Reshaping a nanobody against a helix-turn-helix protein

The starting design is a nanobody whose three CDR loops rest on a mostly helical face of a helix-turn-helix type 11 domain-containing protein from an Oscillospiraceae bacterium. Every structure and binding outcome here is computed, not measured.

Target: MNGKRIAPKTIVLYVLNVIKLYASAEYPVSQTAICNYLNEIGIPCDRKTVGRNVRYLQEFGYPIVHIPVKGYYLDGEALEKCKNKLVV

Starting design: QVQLQESGGGLVQPGGSLRLSCAASGLDSGLGIMSWYRQAPGKERELVATTIFLVGTAQYADSVKGRFTISRDNAKNTVSLQMNSLKPEDTAVYYCNLRVFLPKGSEDYWGQGTQVTVSS

Structure prediction before any mutation:
Amino acid sequence: MNGKRIAPKTIVLYVLNVIKLYASAEYPVSQTAICNYLNEIGIPCDRKTVGRNVRYLQEFGYPIVHIPVKGYYLDGEALEKCKNKLVV
Amino acid sequence: QVQLQESGGGLVQPGGSLRLSCAASGLDSGLGIMSWYRQAPGKERELVATTIFLVGTAQYADSVKGRFTISRDNAKNTVSLQMNSLKPEDTAVYYCNLRVFLPKGSEDYWGQGTQVTVSS
């Protein structure tokens, strides 16, 4: 993202995909690591923005688990249960 | 301990192909950026290719564009470099780099290097 502007509302999708693609219960990703990674690849945001977007995803219904000190991961088993219960 | 294990280097004729591979092990987190660098004798190490898997883009040195393709398998923390239409100018030691994003900051890890020689 070589200096191009990123629509602020798309940051939530980048946060979701970092957690989905890179995190697991064994290797969660921290808010700081997500922030630094996104800035490194040209998606500017601060730690506060990352934290806020994780909350939005949880409020929407994504089963993102917070392991204190270590970070976040997406609970794949819980996600499958939600899919089976929702008509979306 | 994070370790990078490289493979796929060797001797090849001009116009030939090679595929380099690099696997990372010992990670506490999988969040990182994997890249290939190369260094020819008497020259500085230069970036050859990097992959930004999240956004589906890759960056290449101008000298290798159209000939080299970087790919990544996030499930295995593995990156590969497909090198086609090789030229003598591509002769170098190729290094895998992993930049890992941790709560304390980022850290760089380097492989041992693998020699690529393009010669008749």

Numbering runs sequentially along each chain. In CDR1, L31 nestles among target V18, Y22, V29, A33 and Y37, while I33 meets target Y37, E40 and I41. CDR2 residues I52, F53, L54 and V55 cover target Y14, N17, V18, L21, Y37 and I41. In CDR3, R99 forms a salt bridge with target E40, F101 lies along the same helix, and P103 meets target S30. Each design is made from the best so far, called the template, and compared with it.

What happens with L27Y + I52V + L102V, one replacement in each loop?

Result: The modelled interaction gets weaker. Of the original residues, only I52 has a firm contact, with target I41, so shortening it may be the cost. The design cannot be placed reliably, leaving its contacts unknown.

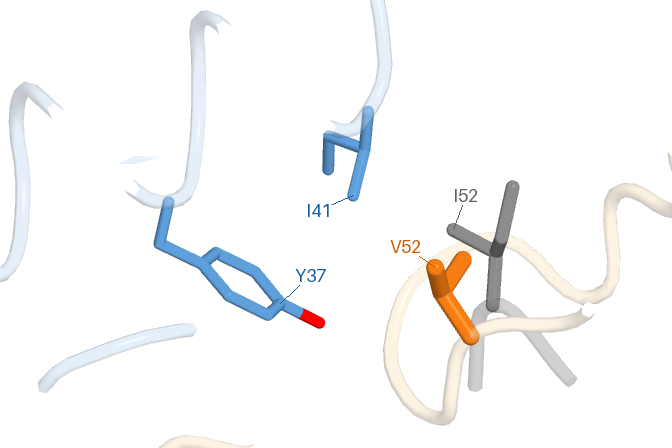
I52V beside target Y37 and I41, with the old side chain gray, the new one orange and target residues blue. Throughout, dashed lines are the polar contacts of just the one model drawn; the text goes by what most predictions agree on, which may be fewer bonds.

How does R99H in CDR3 fare?

Result: The modelled interface deteriorates sharply. R99 pairs with target E40, and histidine, shorter and mostly neutral, probably cannot keep that salt bridge. No dependable pose emerges to confirm this.

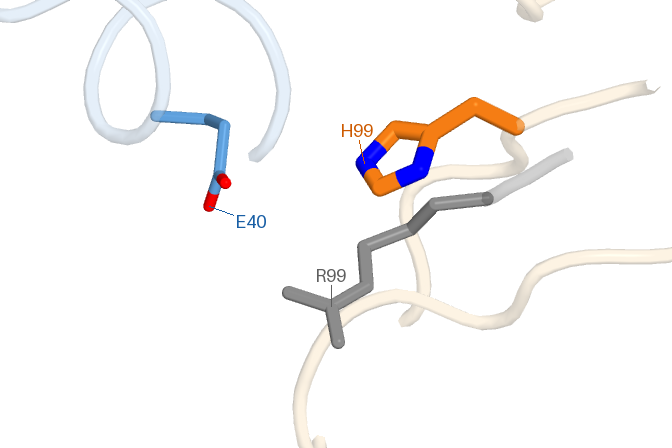
R99H beside target E40.

What about G30S + G32Y + R99D, in CDR1 and CDR3?

Result: The set is computed to be strongly unfavorable, with an uncertain pose. Aspartate may repel target E40. Both glycines only graze target Y22, but a tyrosine could crowd their loop, so the causes cannot be separated.

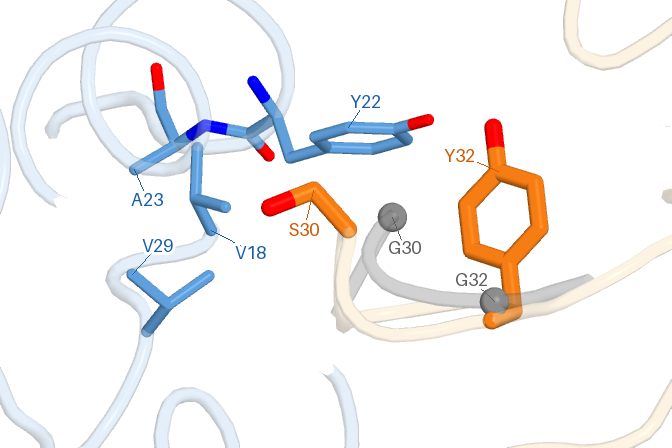
G30S + G32Y overlaid on the template's pose, with target V18, Y22, A23 and V29.

What does L31V do in CDR1?

Result: The modelled interaction weakens. Leucine reaches into a hydrophobic patch around target V18, Y22 and Y37. Valine's placement is unresolved, but being shorter and branched near the backbone, it plausibly fills that space less well.

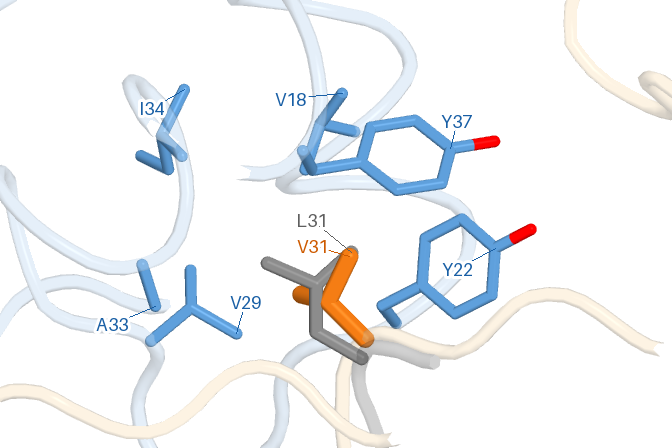
L31V among target V18, Y22, V29, A33, I34 and Y37.

Where does G32A + I52V + L102F lead, with all three loops changed?

Result: The modelled interface deteriorates, and no clear pose remains. Binder G32 and L102 make only glancing contacts, whereas I52 leans on target I41. This second setback involving I52V casts suspicion on it without isolating it.

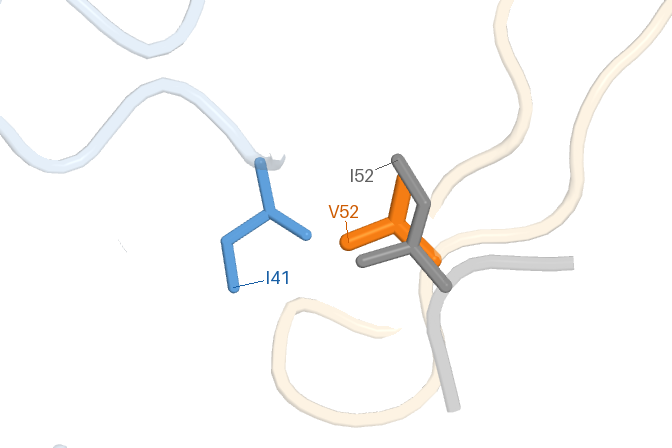
I52V beside target I41.

How does CDR1 respond to G30H + L31E + G32P?

Result: The modelled interaction gets much weaker. Glutamate would bring a charge into the hydrophobic site of binder L31, while replacing both flanking glycines restricts the backbone. Either could matter, and the new geometry is undetermined.

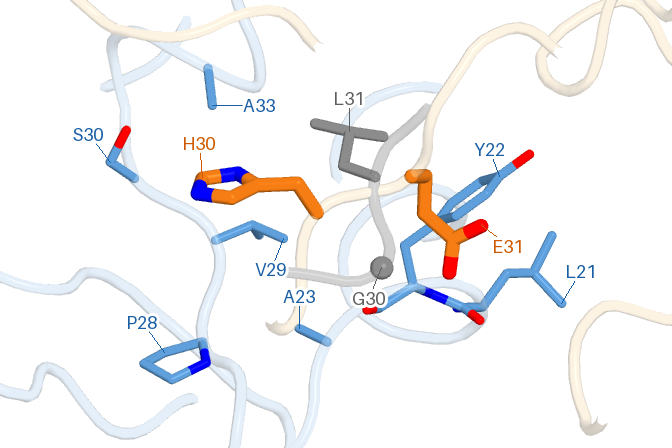
L31E + G30H overlaid on the template's pose, with target L21, Y22, A23, P28, V29, S30 and A33.

What follows from D28E + I33P + R99Y, in CDR1 and CDR3?

Result: This is computed to be highly unfavorable, with no trustworthy placement. Binder D28 merely brushes target Y27. The likelier costs are removing the charge that pairs with target E40 and the isoleucine that covers target Y37 and I41.

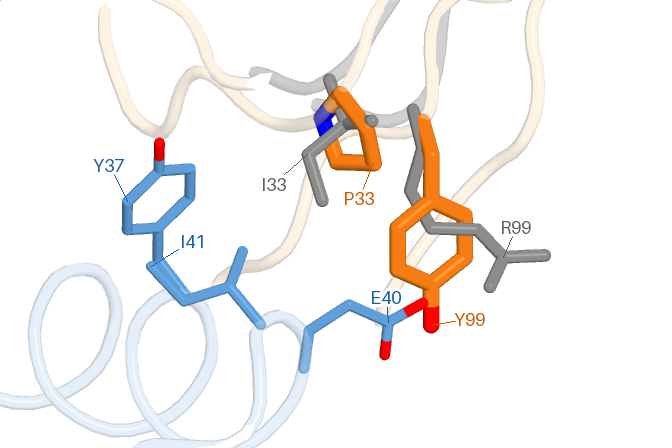
I33P + R99Y overlaid on the template's pose, with target Y37, E40 and I41.

And S29F + F53H + G105Y, which puts a new ring in each loop?

Result: The modelled interface deteriorates greatly. Binder S29 and G105 scarcely reach the target, while F53 rests on target L21. Added bulk or altered packing might be responsible, but without a settled pose the contacts cannot say.

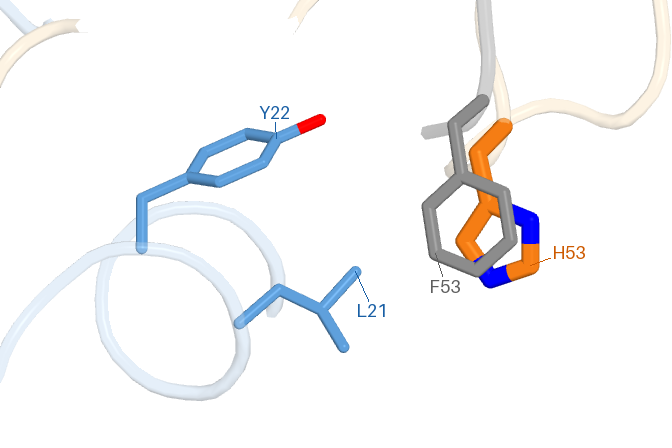
F53H beside target L21 and Y22.

What is the effect of L54G in CDR2?

Result: The replacement is computed to be unfavorable, so the starting design remains the template. Leucine lies against target N17, V18 and Y37. Glycine presumably gives up that packing and loosens the loop, though its pose is uncertain.

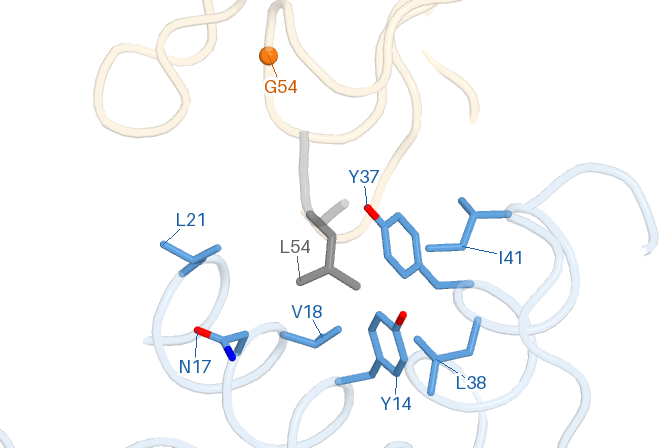
L54G overlaid on the template's pose, with target Y14, N17, V18, L21, Y37, L38 and I41.

What is the effect of G30R in CDR1?

Result: The modelled interaction gets stronger, and G30R enters the template. Arginine only grazes target Y22, just as glycine does, so these contacts do not explain the gain.

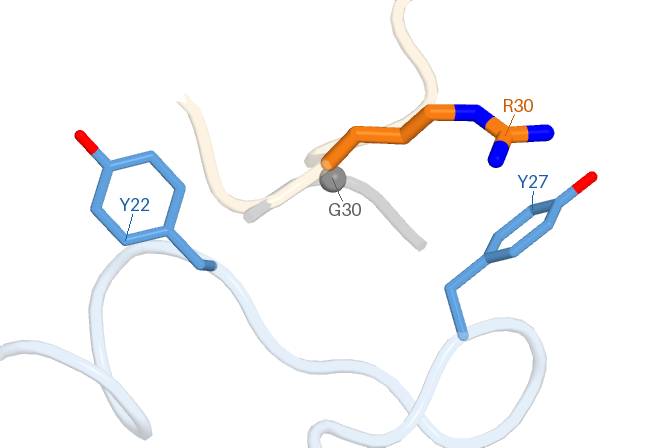
G30R beside target Y22 and Y27.

How does L31F fare in the same loop?

Result: The modelled interface deteriorates markedly. Phenylalanine keeps leucine's current partners and adds target V29, while binder F53 and N74 gain target Y37 and Y22, respectively. However, binder I33 loses target I41, L54 loses target V18, and V55 loses target Y14. The larger ring seems to shift its neighbors out of place.

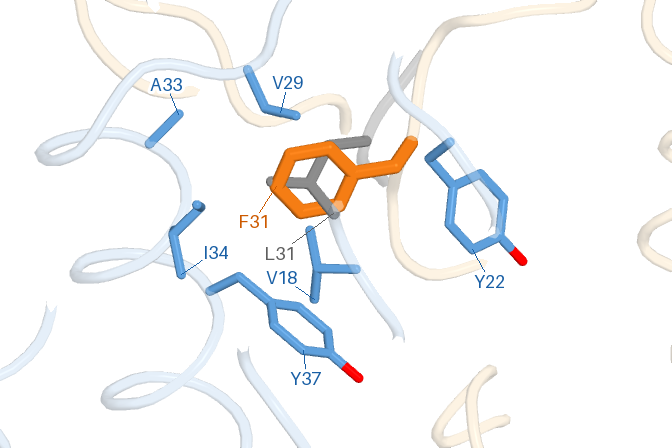
L31F among target V18, Y22, V29, A33, I34 and Y37.

What comes of S29Q + F53Y + L102Q, spread across the loops?

Result: The combination is computed to be unfavorable. Tyrosine keeps phenylalanine's contact with target L21. Binder Q29 and Q102 stay peripheral, adding only faint touches on target Y27 and N36, respectively. The contacts offer no clear cause.

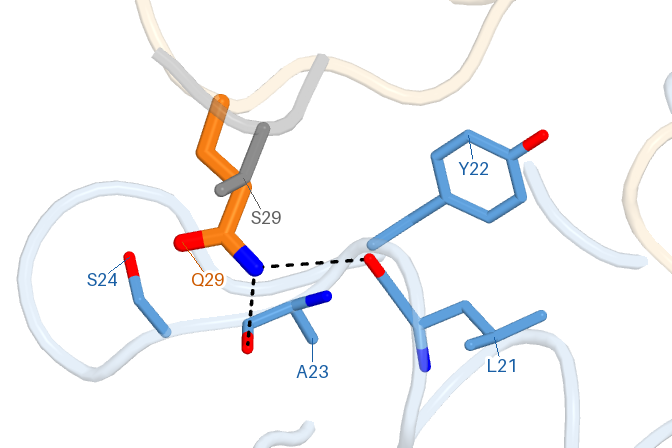
S29Q near target L21, Y22, A23 and S24.

What about D28P + R30G + L54V, in CDR1 and CDR2?

Result: The modelled interaction becomes far weaker, and the pose is unresolved. In the template, D28 hydrogen-bonds to target Y27, a bond proline probably forfeits. R30G also undoes an earlier gain. Valine's effect near target N17, V18 and Y37 cannot be separated from these.

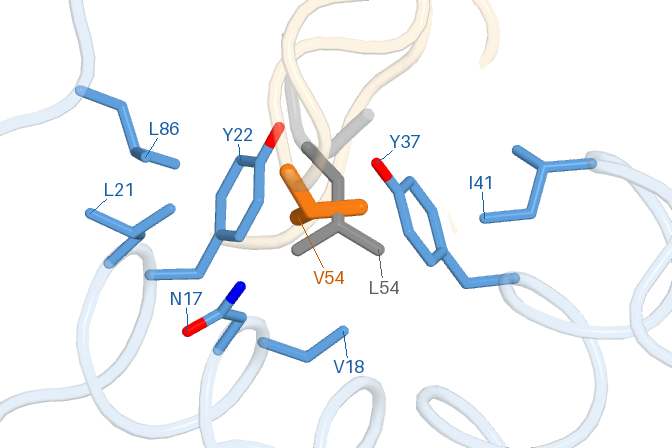
L54V with target N17, V18, L21, Y22, Y37, I41 and L86.

And F53E + L54V + P103R, in CDR2 and CDR3?

Result: The modelled interface improves, and all three join the template. Binder V54 keeps leucine's partners, adds target Y14, Y22 and I41, and hydrogen-bonds through its backbone to target N17. Binder R103 trades proline's contact with target S30 for a hydrogen bond to the backbone of target V69. Binder E53 only skims target L21 and Y22. Elsewhere, binder R30 gains target Y27, and binder I33 loses target E40.

Smaller side chains may let CDR2 settle closer while arginine extends the reach of CDR3, but no single replacement can take the credit.

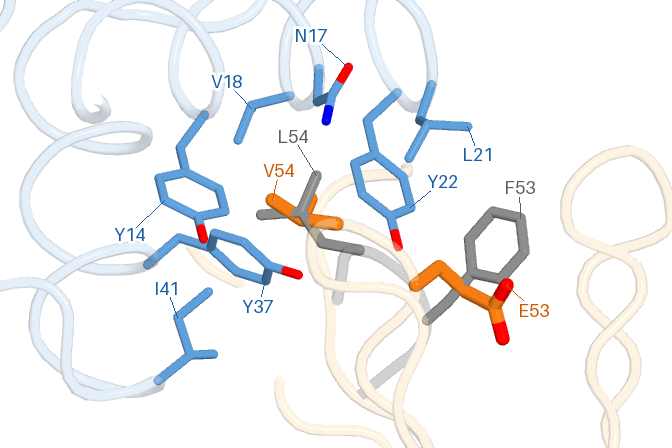
L54V + F53E with target Y14, N17, V18, L21, Y22, Y37 and I41.

What happens with G32N + I33L + S106T, in CDR1 and CDR3?

Result: The set is computed to be favorable and becomes the template. Binder L33 retains target Y37 and I41 and recovers E40, whereas N32 stays marginal and T106 has no lasting contact. Binder Q59 gains a hydrogen bond to the backbone of target I41, and binder D28 settles against target Y27. Binder V54 exchanges target Y14 and I41 for L21, and binder L31 loses target V29. Leucine's different branching may suit the helix, although its contribution is not isolated.

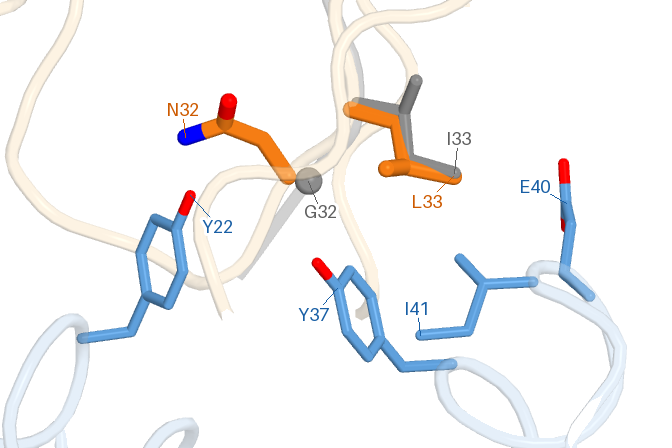
I33L + G32N with target Y22, Y37, E40 and I41.

Where does L33I + R99K + R103V lead, in those same loops?

Result: The modelled interaction gets weaker. Lysine still touches target E40 but forms no salt bridge. Valine keeps contact with target S30, yet lacks the template's backbone hydrogen bond to it and arginine's reach to target V69. Target I41 loses both its packing with binder position 33 and its bond to binder Q59. Together these losses probably outweigh the contact binder F101 gains with target A33.

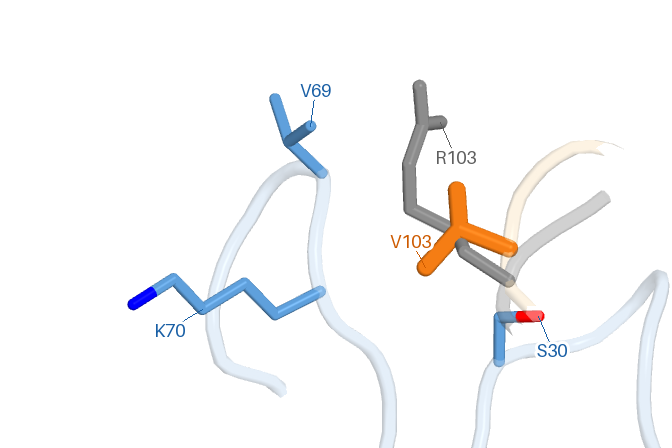
R103V near target S30, V69 and K70.

The best design overall carries G30R + G32N + I33L + F53E + L54V + P103R + S106T. Its modelled interaction is much stronger than the starting design's, and its interface is predicted with confidence.

Final design: QVQLQESGGGLVQPGGSLRLSCAASGLDSRLNLMSWYRQAPGKERELVATTIEVVGTAQYADSVKGRFTISRDNAKNTVSLQMNSLKPEDTAVYYCNLRVFLRKGTEDYWGQGTQVTVSS

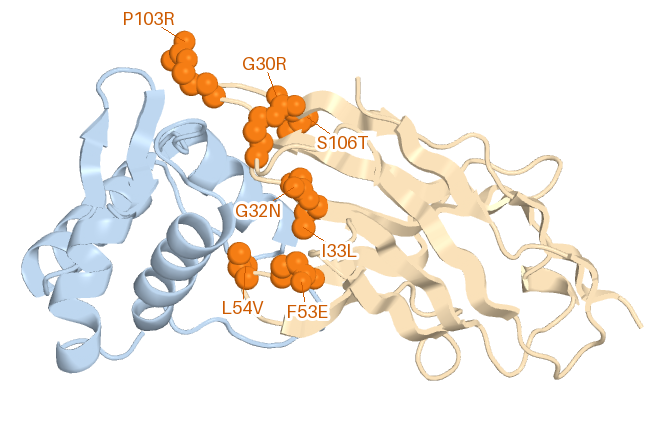
The final complex, with the target pale blue, the binder pale orange and side chains that differ from the start as orange spheres.

What, then, does this target want? The predictions favor well-fitted hydrophobic side chains over target V18, L21, Y22, Y37 and I41. On the binder, that means leucine at 31, where both valine and phenylalanine fare worse, supported by L33, I52, V54 and F101, with V55 on target Y14.

Around this core, they favor arginine at binder position 99 for the salt bridge to target E40, at 30 beside target Y27, and, less certainly, at 103 near target S30 and V69. Hydrogen bonds to target N17 and the backbone of target I41 complete the modelled interface. The predictions argue against resizing or charging binder position 31, stripping 54 to glycine, or replacing R99, and, on evidence from combined replacements only, against shortening I52 or putting proline in CDR1.